# Designing a minibinder against a DUF192 domain-containing protein

The target is a DUF192 domain-containing protein from Methanohalophilus.

Target sequence: MLLISNGNAVASKVEVASSFLAKSRGLMFRRSIPEDYAMLFTFKKPEKVSLHMVFVPFPIDVLLLDTGMRILETRYLKAWIGLLNSKTKVSYVVEMPAGSIARHKLKIGQQLSLVD

Starting binder sequence: QLLVLVVEKAKKEEDGGGKKLKFTIKFRPAPGFKDEKVLKEIFDESEEYIKERADIKELKQSPFVIEIKAEVEKKNPYYKEVKAEVKALPLLVQ

The two are predicted to dock like this:
């Protein structure tokens, strides 16, 4: 499963979190995540989200996406203390290793796609 | 991760000889969140995470709160990791 932007793989190890428990746990209790990793949070309807980093001992980059998987917000969250409140309702959240946004030149307005 | 819990208390406690680090962390549900199954899973996993890295000395748990007192000796291979984590703990308290 690949997360694609502009024809290029942004992540090749994609974990989908759709249940409320999976989204609540998220990346908690992991020592690290691979460079090509992404966790994709899915929501049945657009909603405002709040994210924390308790028990996440590494920093992450975050994308907030609309229903079409278009980037609405990009964020960097510090290990342990990062906190995010979305400015709008979102349909997806993508969590990736810190530096992924810069490496893949991800910007507000770009559309992502998920390919099996 | 979805904000379903808050850190109510987090502190580093001084040790008596510089040979170990003692700390306390306490979680409660975020305001309005009441899903006991999710809370229990998160609380159990937080206990296991700490147990792998430190010696738990006290554990107080109910459906809506967990408080863990633990210590780690300087010779423990996880000492530096835990010390860095404990340094961040006071910044988490709401």
């Amino acid at each position: 499963m690949l997360l694609i932007s502009n024809g290029n793989a942004v992540a090749s190890k994609v974990e989908v979190a759709s249940s409320f428990l999976a989204k609540s746990r998220g990346l908690m209790f992991r020592r690290s995540i691979p460079e090509d990793y992404a966790m994709l949070f899915t929501f049945k309807k657009p909603e405002k989200v709040s994210l924390h980093m308790v028990f996440v001992p590494f920093p992450i980059d975050v994308l907030l996406l609309d229903t079409g998987m278009r980037i609405l917000e990009t964020r960097y969250l510090k290990a342990w203390i990062g906190l995010l409140n979305s400015k709008t309702k979102v349909s997806y959240v993508v969590e990736m290793p810190a530096g992924s946004i810069a490496r893949h030149k991800l910007k507000i307005g770009q559309q992502l796609s998920l390919v099996d | 991760q979805l904000l379903v819990l808050v850190v109510e208390k987090a502190k580093k406690e001084e040790d008596g000889g510089g040979k170990k680090l003692k700390f306390t962390i306490k979680f409660r549900p975020a305001p309005g969140f009441k899903d006991e199954k999710v809370l229990k899973e998160i609380f159990d996993e937080s206990e296991e995470y700490i147990k792998e890295r430190a010696d738990i000395k006290e554990l107080k748990q109910s459906p809506f709160v967990i408080e863990i007192k633990a210590e780690v000796e300087k010779k423990n291979p996880y000492y530096k990791e835990v010390k860095a984590e404990v340094k961040a703990l006071p910044l988490l308290v709401q």

Every structure and effect described here is computed by a structural model, so each is plausible but untested by experiment.

## L3K/E45Q

With L3K/E45Q, the binder is predicted to bind the target far less avidly than the starting design, our current lead. Binder L3 rests against target S50, H52 and L83, while E45, in the binder's first helix, forms a salt bridge with target R25. Lysine brings charge to a partly nonpolar contact, and glutamine cannot form the salt bridge. The model cannot place this variant reliably, so its new contacts are unknown.

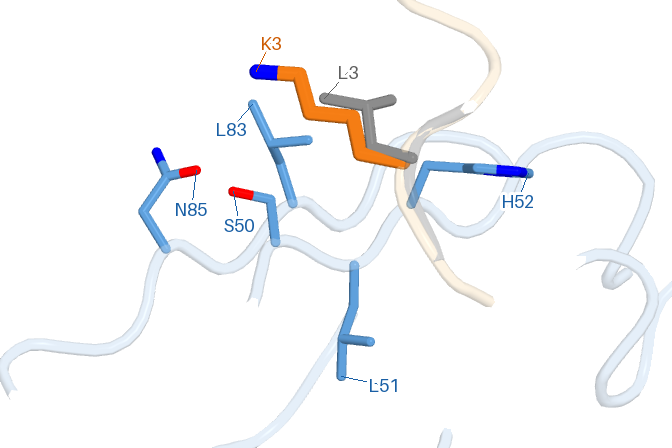
L3K near target S50, H52 and L83, with the old side chain gray, the new one orange and target residues blue. In every panel, a dashed line is a polar contact in that particular model; a bond that most other predictions lack is treated as absent in the text.

## Q1M/L3T/E41I/A88I

For Q1M/L3T/E41I/A88I, the prediction is much looser binding, with no dependable pose. Binder Q1 nestles among target R25 to M28, H52 and V56, and hydrogen-bonds to target E95 and the L27 backbone. Methionine lacks the amide that suits this setting. The variant also shortens binder L3, removes the E41 salt bridge to target R25 and adds bulk beside target W80.

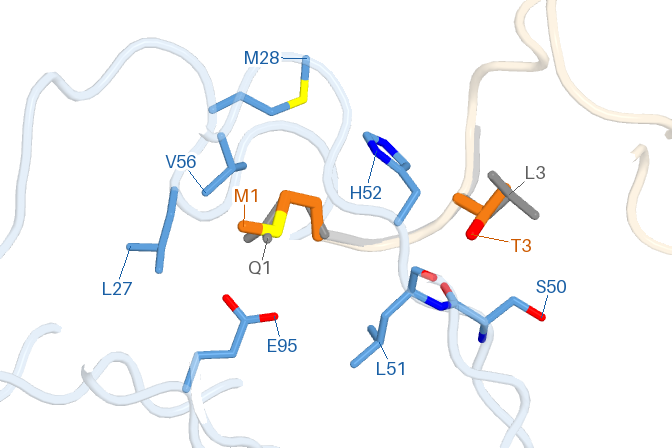
Q1M and L3T with target L27, M28, S50, H52 and E95.

## L2S/F33V/Y49F/L91V

The L2S/F33V/Y49F/L91V change is predicted to hurt binding badly, leaving the complex uncertain. In the current lead, binder L2 lies against target F20, K23 and F43, and binder F33 also meets F20. Binder Y49 covers target F29 and F55, and L91 touches target I81. Three of the replacements shrink a hydrophobic side chain, so lost nonpolar contact is a reasonable suspect.

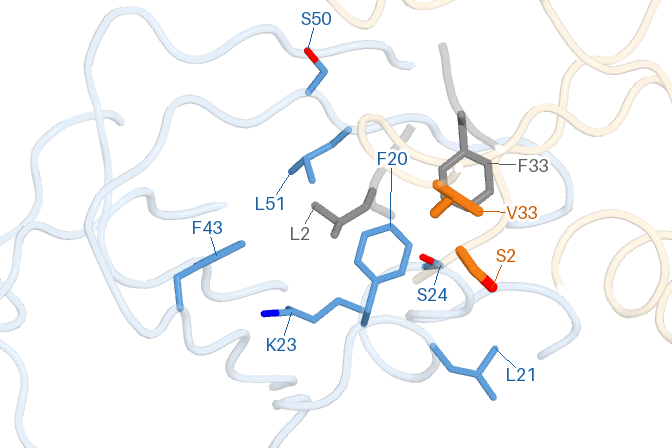
L2S and F33V near target F20, K23 and F43, with the variant laid onto the earlier pose.

## V7Y/F33N/V38G/E41W

V7Y/F33N/V38G/E41W makes predicted binding far weaker, and no clear arrangement emerges. Binder F33 and V38 cover the target's helical F20/L21 patch, which asparagine and glycine would shield poorly. Tryptophan gives up the salt bridge to target R25, and tyrosine may crowd target V54, where binder V7 sits.

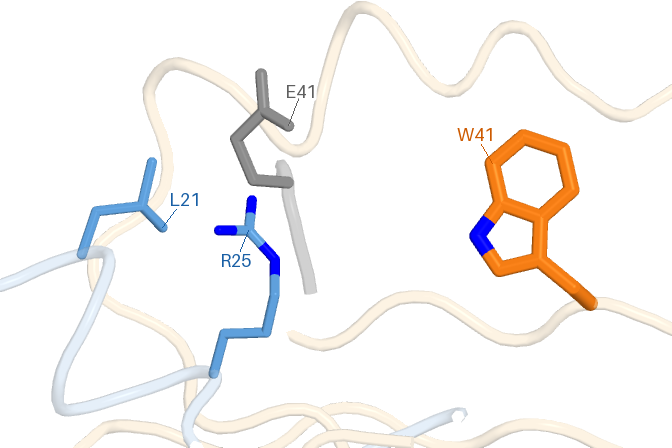
E41W beside target L21 and R25, with the variant laid onto the earlier pose.

## L2E/L91M

With L2E/L91M, the binder is expected to hold the target much less firmly, and the model finds no convincing fit. Glutamate would put a charge against target F20 and F43, a cost that nearby K23 may not repay. Methionine stays hydrophobic at the position facing target I81. L2E is therefore the likelier cause, though it is not tested alone.

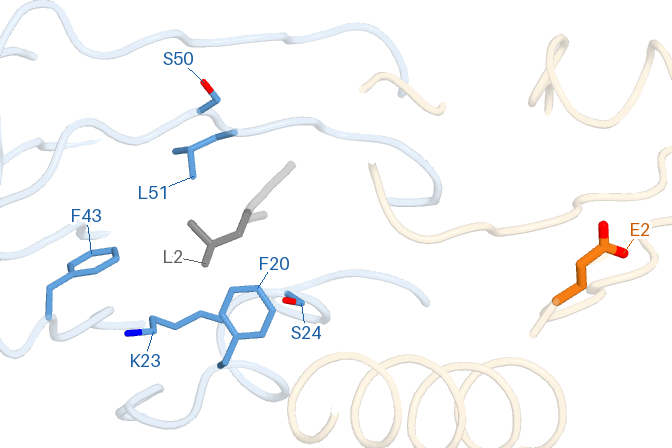
L2E among target F20, K23 and F43, with the variant laid onto the earlier pose.

## L5F/E45G

As for L5F/E45G, the binder is predicted to bind more tightly. In the binder's first strand, L5 only grazes target M28 and V54, whereas the larger F5 ring settles against M28 and H52. Glycine at 45 surrenders the salt bridge and most contact with target R25 and F29, but binder E41 gains a backbone hydrogen bond to R25. Binder Q1, L2 and V7 each lose a contact, while L2 and I42 each gain one.

The ring may fill spare room, or glycine may let the helix sit more comfortably. Both mutations carry forward into the current lead.

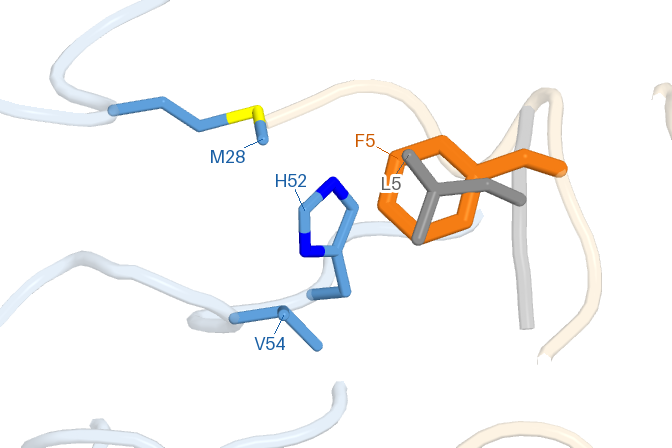
L5F with target M28, H52 and V54.

## F5E/F43H/E81Q/E85Y

The F5E/F43H/E81Q/E85Y change is expected to hurt binding severely, and the binder's position becomes unclear. Glutamate replaces the ring just added against target M28 and H52. The binder's own F43, which contacts target M28, F29 and F55, becomes a more polar histidine. Both swaps seem ill suited to a largely hydrophobic surface, though the mutations in the second helix, beside target W80, could also contribute.

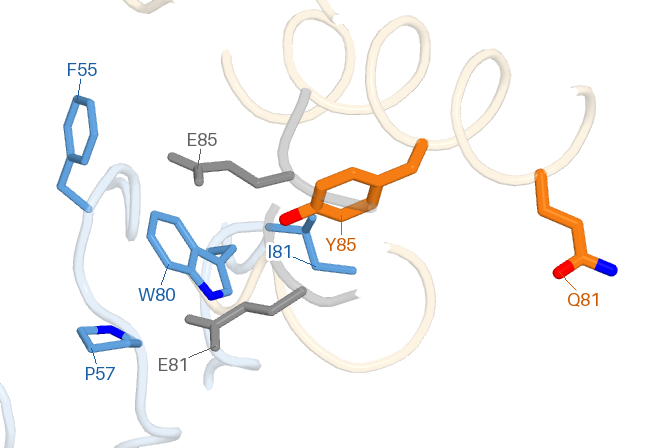
E85Y and E81Q near target F55, W80 and I81, with the variant laid onto the earlier pose.

## F27L/E36K/E41D/S46A

F27L/E36K/E41D/S46A makes binding much stronger in the model. Binder E41 had touched target L21 and made a backbone hydrogen bond to R25; the shorter D41 forms a salt bridge with R25 instead. Binder S46 met target F29, while the nonpolar, helix-favoring A46 meets both F29 and F55. Binder L27 retains only a glancing contact with F55 where F27 covered V54 and F55, and position 36 has no lasting target contact in either form.

Elsewhere, binder Q1 regains target M28, L2 regains F20 and F5 reaches V54, while I42 loosens its hold. The salt bridge and alanine are attractive explanations, but neither is isolated. All four mutations join the current lead.

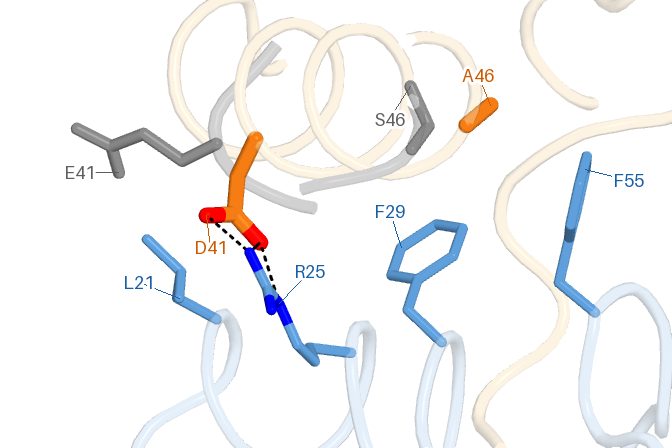
E41D and S46A with target L21, R25, F29 and F55.

## T24V/L59V

With T24V/L59V, the binder is predicted to bind less avidly than the current lead. Both positions lie in binder strands, and neither contacts the target steadily before or after. The salt bridge between binder E81 and target R31 disappears, which hints at an indirect shift, but the contacts do not show how it arises.

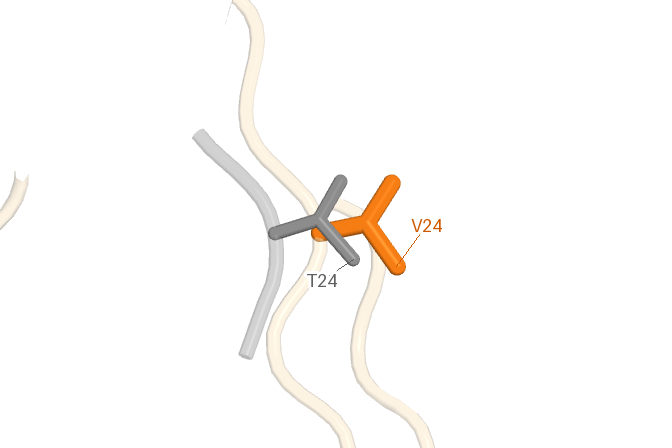
T24V, with no target residue near enough to draw.

## L3Y/F33Q/I50K/E85A

For L3Y/F33Q/I50K/E85A, the model predicts far looser binding and cannot settle on a complex. Glutamine and lysine replace the hydrophobic binder residues that cover target F20 and F55, probably a poor match for those rings. Tyrosine adds bulk beside target S50 and H52, and alanine offers target W80 less surface than E85 does.

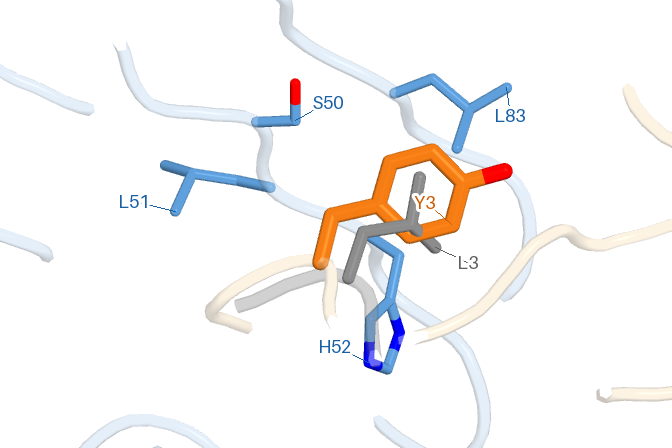
L3Y beside target S50, H52 and L83.

## S62T/A84N

The S62T/A84N change is predicted to be roughly neutral for binding. Binder position 62, in the third strand, and 84, in the second helix, make no sustained target contact with either old or new side chains. That probably explains the tolerance, and the current lead is kept.

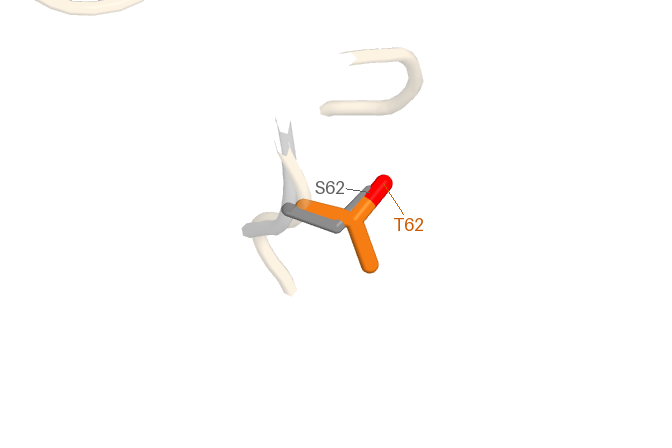
S62T, with no target residue close enough to show.

## V4A/L27F/G45R/E85T

V4A/L27F/G45R/E85T makes computed binding far weaker. Binder R45 reaches target R25 and F29, but sets its positive charge beside that of R25. Binder A4 loses the contact V4 made with target F20 and only brushes S24. The restored F27 leans on target F55, yet binder I25 and I50 both lose that ring. T85 still touches target W80, though binder Y49 no longer does. Repulsion and thinner hydrophobic cover could each be responsible.

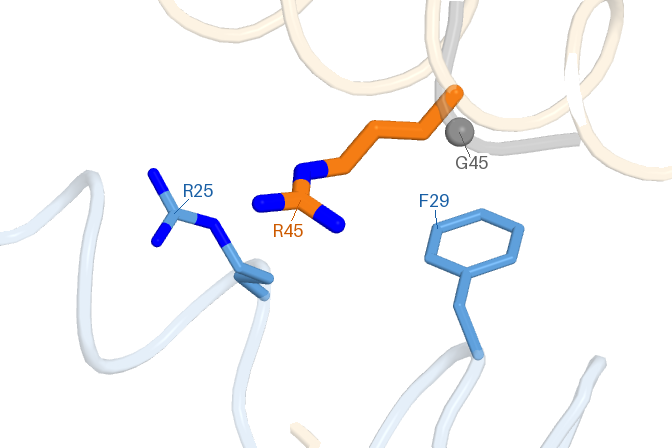
G45R next to target R25 and F29.

## I25M/D41L/G45A/L92I

With I25M/D41L/G45A/L92I, the binder is expected to bind far less avidly. Binder L92 spans target V54, W80 and I81, but its isomer isoleucine holds none of them, suggesting that shape matters here. Binder M25 leaves target F55, and L41 trades the R25 salt bridge for contact with target L21. A45 does settle on target F29, but binder I50, E81 and L91 lose contacts with F55, R31 and I81, respectively.

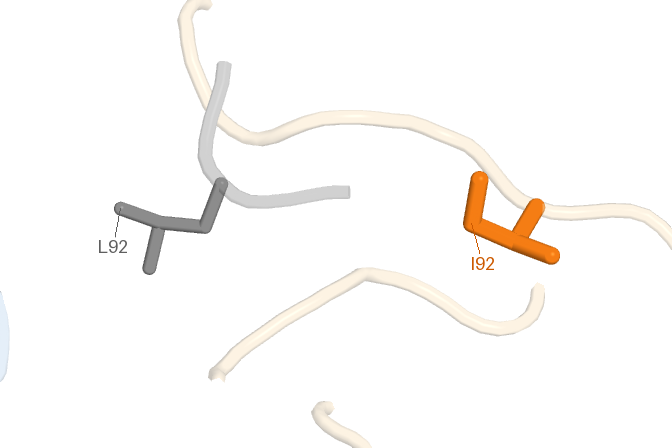
L92I, with the old binder laid onto the new pose and no target residue near enough to draw.

## Q1K/K37L/I50F/Y78D

As for Q1K/K37L/I50F/Y78D, much looser binding is expected, and the pose is unreliable. Lysine could in principle pair with target E95, but it lacks the amide of binder Q1 and brings positive charge near target R25. Phenylalanine may crowd target F55, and aspartate may be too short to reach target R31 as binder Y78 does. Binder K37 only skims target L21, so that mutation is harder to interpret.

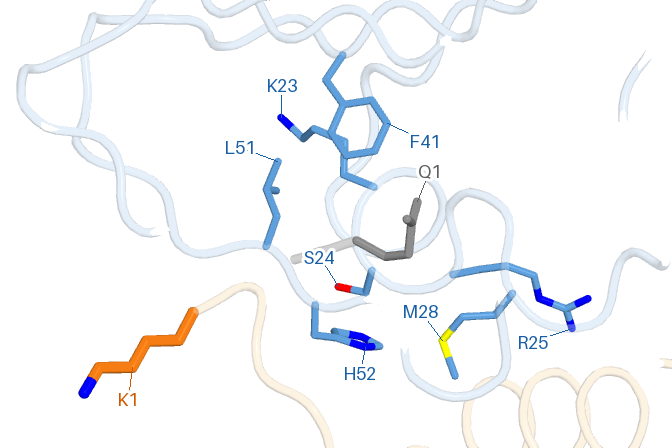
Q1K near target R25, M28 and H52, with the variant laid onto the earlier pose.

## L2F/V7Y/I42R/L91D

The L2F/V7Y/I42R/L91D change is predicted to hurt binding greatly, with no trustworthy placement. Aromatic rings may overfill the spaces that binder L2 and V7 occupy beside target F43 and V54. Arginine at 42 introduces charge near target M28 and F29, and aspartate at 91 does so against target I81. Any of these could disrupt the fit.

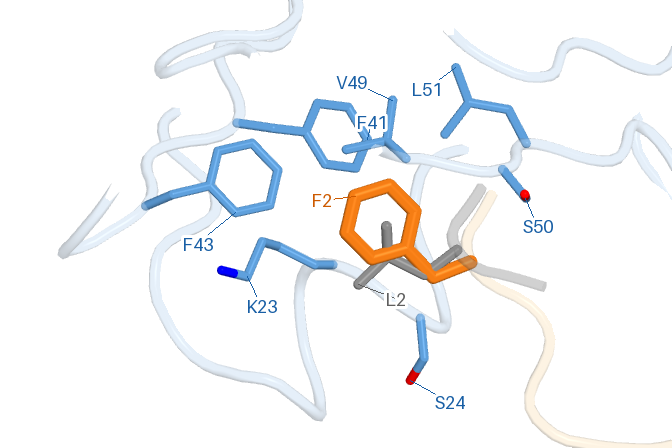
L2F with target K23, F41, F43 and L51.

## F5Y/L27Q/K37S/A88L

F5Y/L27Q/K37S/A88L makes modelled binding far weaker, leaving the geometry unresolved. Binder F5 sits against target M28, H52 and V54, where an added hydroxyl might lack room or a partner. Glutamine brings polarity near target F55, and leucine may be too large for the spot binder A88 occupies against target W80. Position 37 has only a faint contact with target L21 to lose.

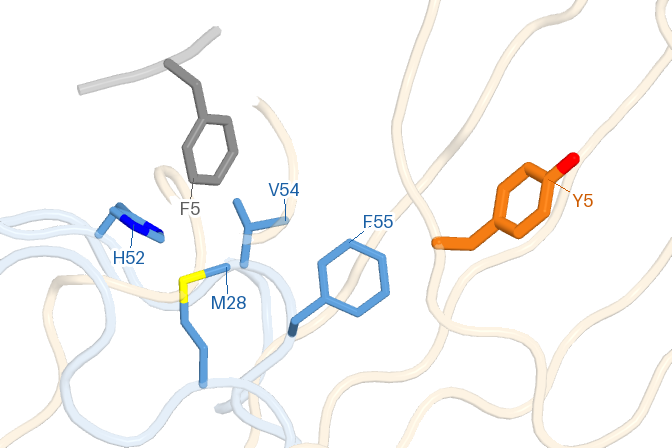
F5Y among target M28, H52 and V54, with the variant laid onto the earlier pose.

## The final design

The best design overall carries L5F/F27L/E36K/E41D/E45G/S46A. It is predicted to bind far better than the starting design, and its interface is modelled with confidence.

Final binder sequence: QLLVFVVEKAKKEEDGGGKKLKFTIKLRPAPGFKDKKVLKDIFDGAEEYIKERADIKELKQSPFVIEIKAEVEKKNPYYKEVKAEVKALPLLVQ

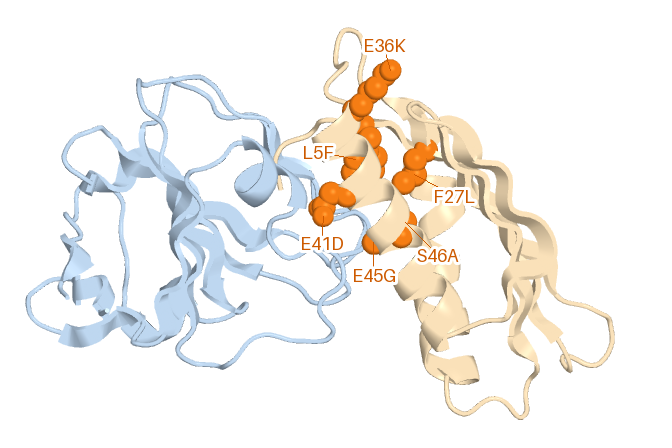
The whole final complex, with the target pale blue, the binder pale orange and side chains that differ from the start as orange spheres.

## What this target wants from a binder

The predictions favor keeping the binder's N-terminal Q1, L2 and L3, whose backbone hydrogen-bonds to target H52, K23 and S50, respectively. Position 1 appears to need an amide, and positions 2 and 3 a medium-sized aliphatic side chain. Every variant altering them fares much worse, although always alongside other mutations.

They also favor well-fitted hydrophobic cover: binder F5 against target M28, H52 and V54; V4, F33 and V38 around target F20; and I25, A46, Y49 and I50 around target F55. In the second helix, a small A88 and leucines at 91 and 92 suit target W80 and I81.

The target's arginines favor acidic or hydrogen-bonding partners, with binder D41 at R25, and Y78 and E81 at R31. Glycine is the preferred residue among those tried at binder position 45. The predictions argue against positive charge near target R25, polar or charged replacements on the hydrophobic patches, and extra bulk where a contact is already made.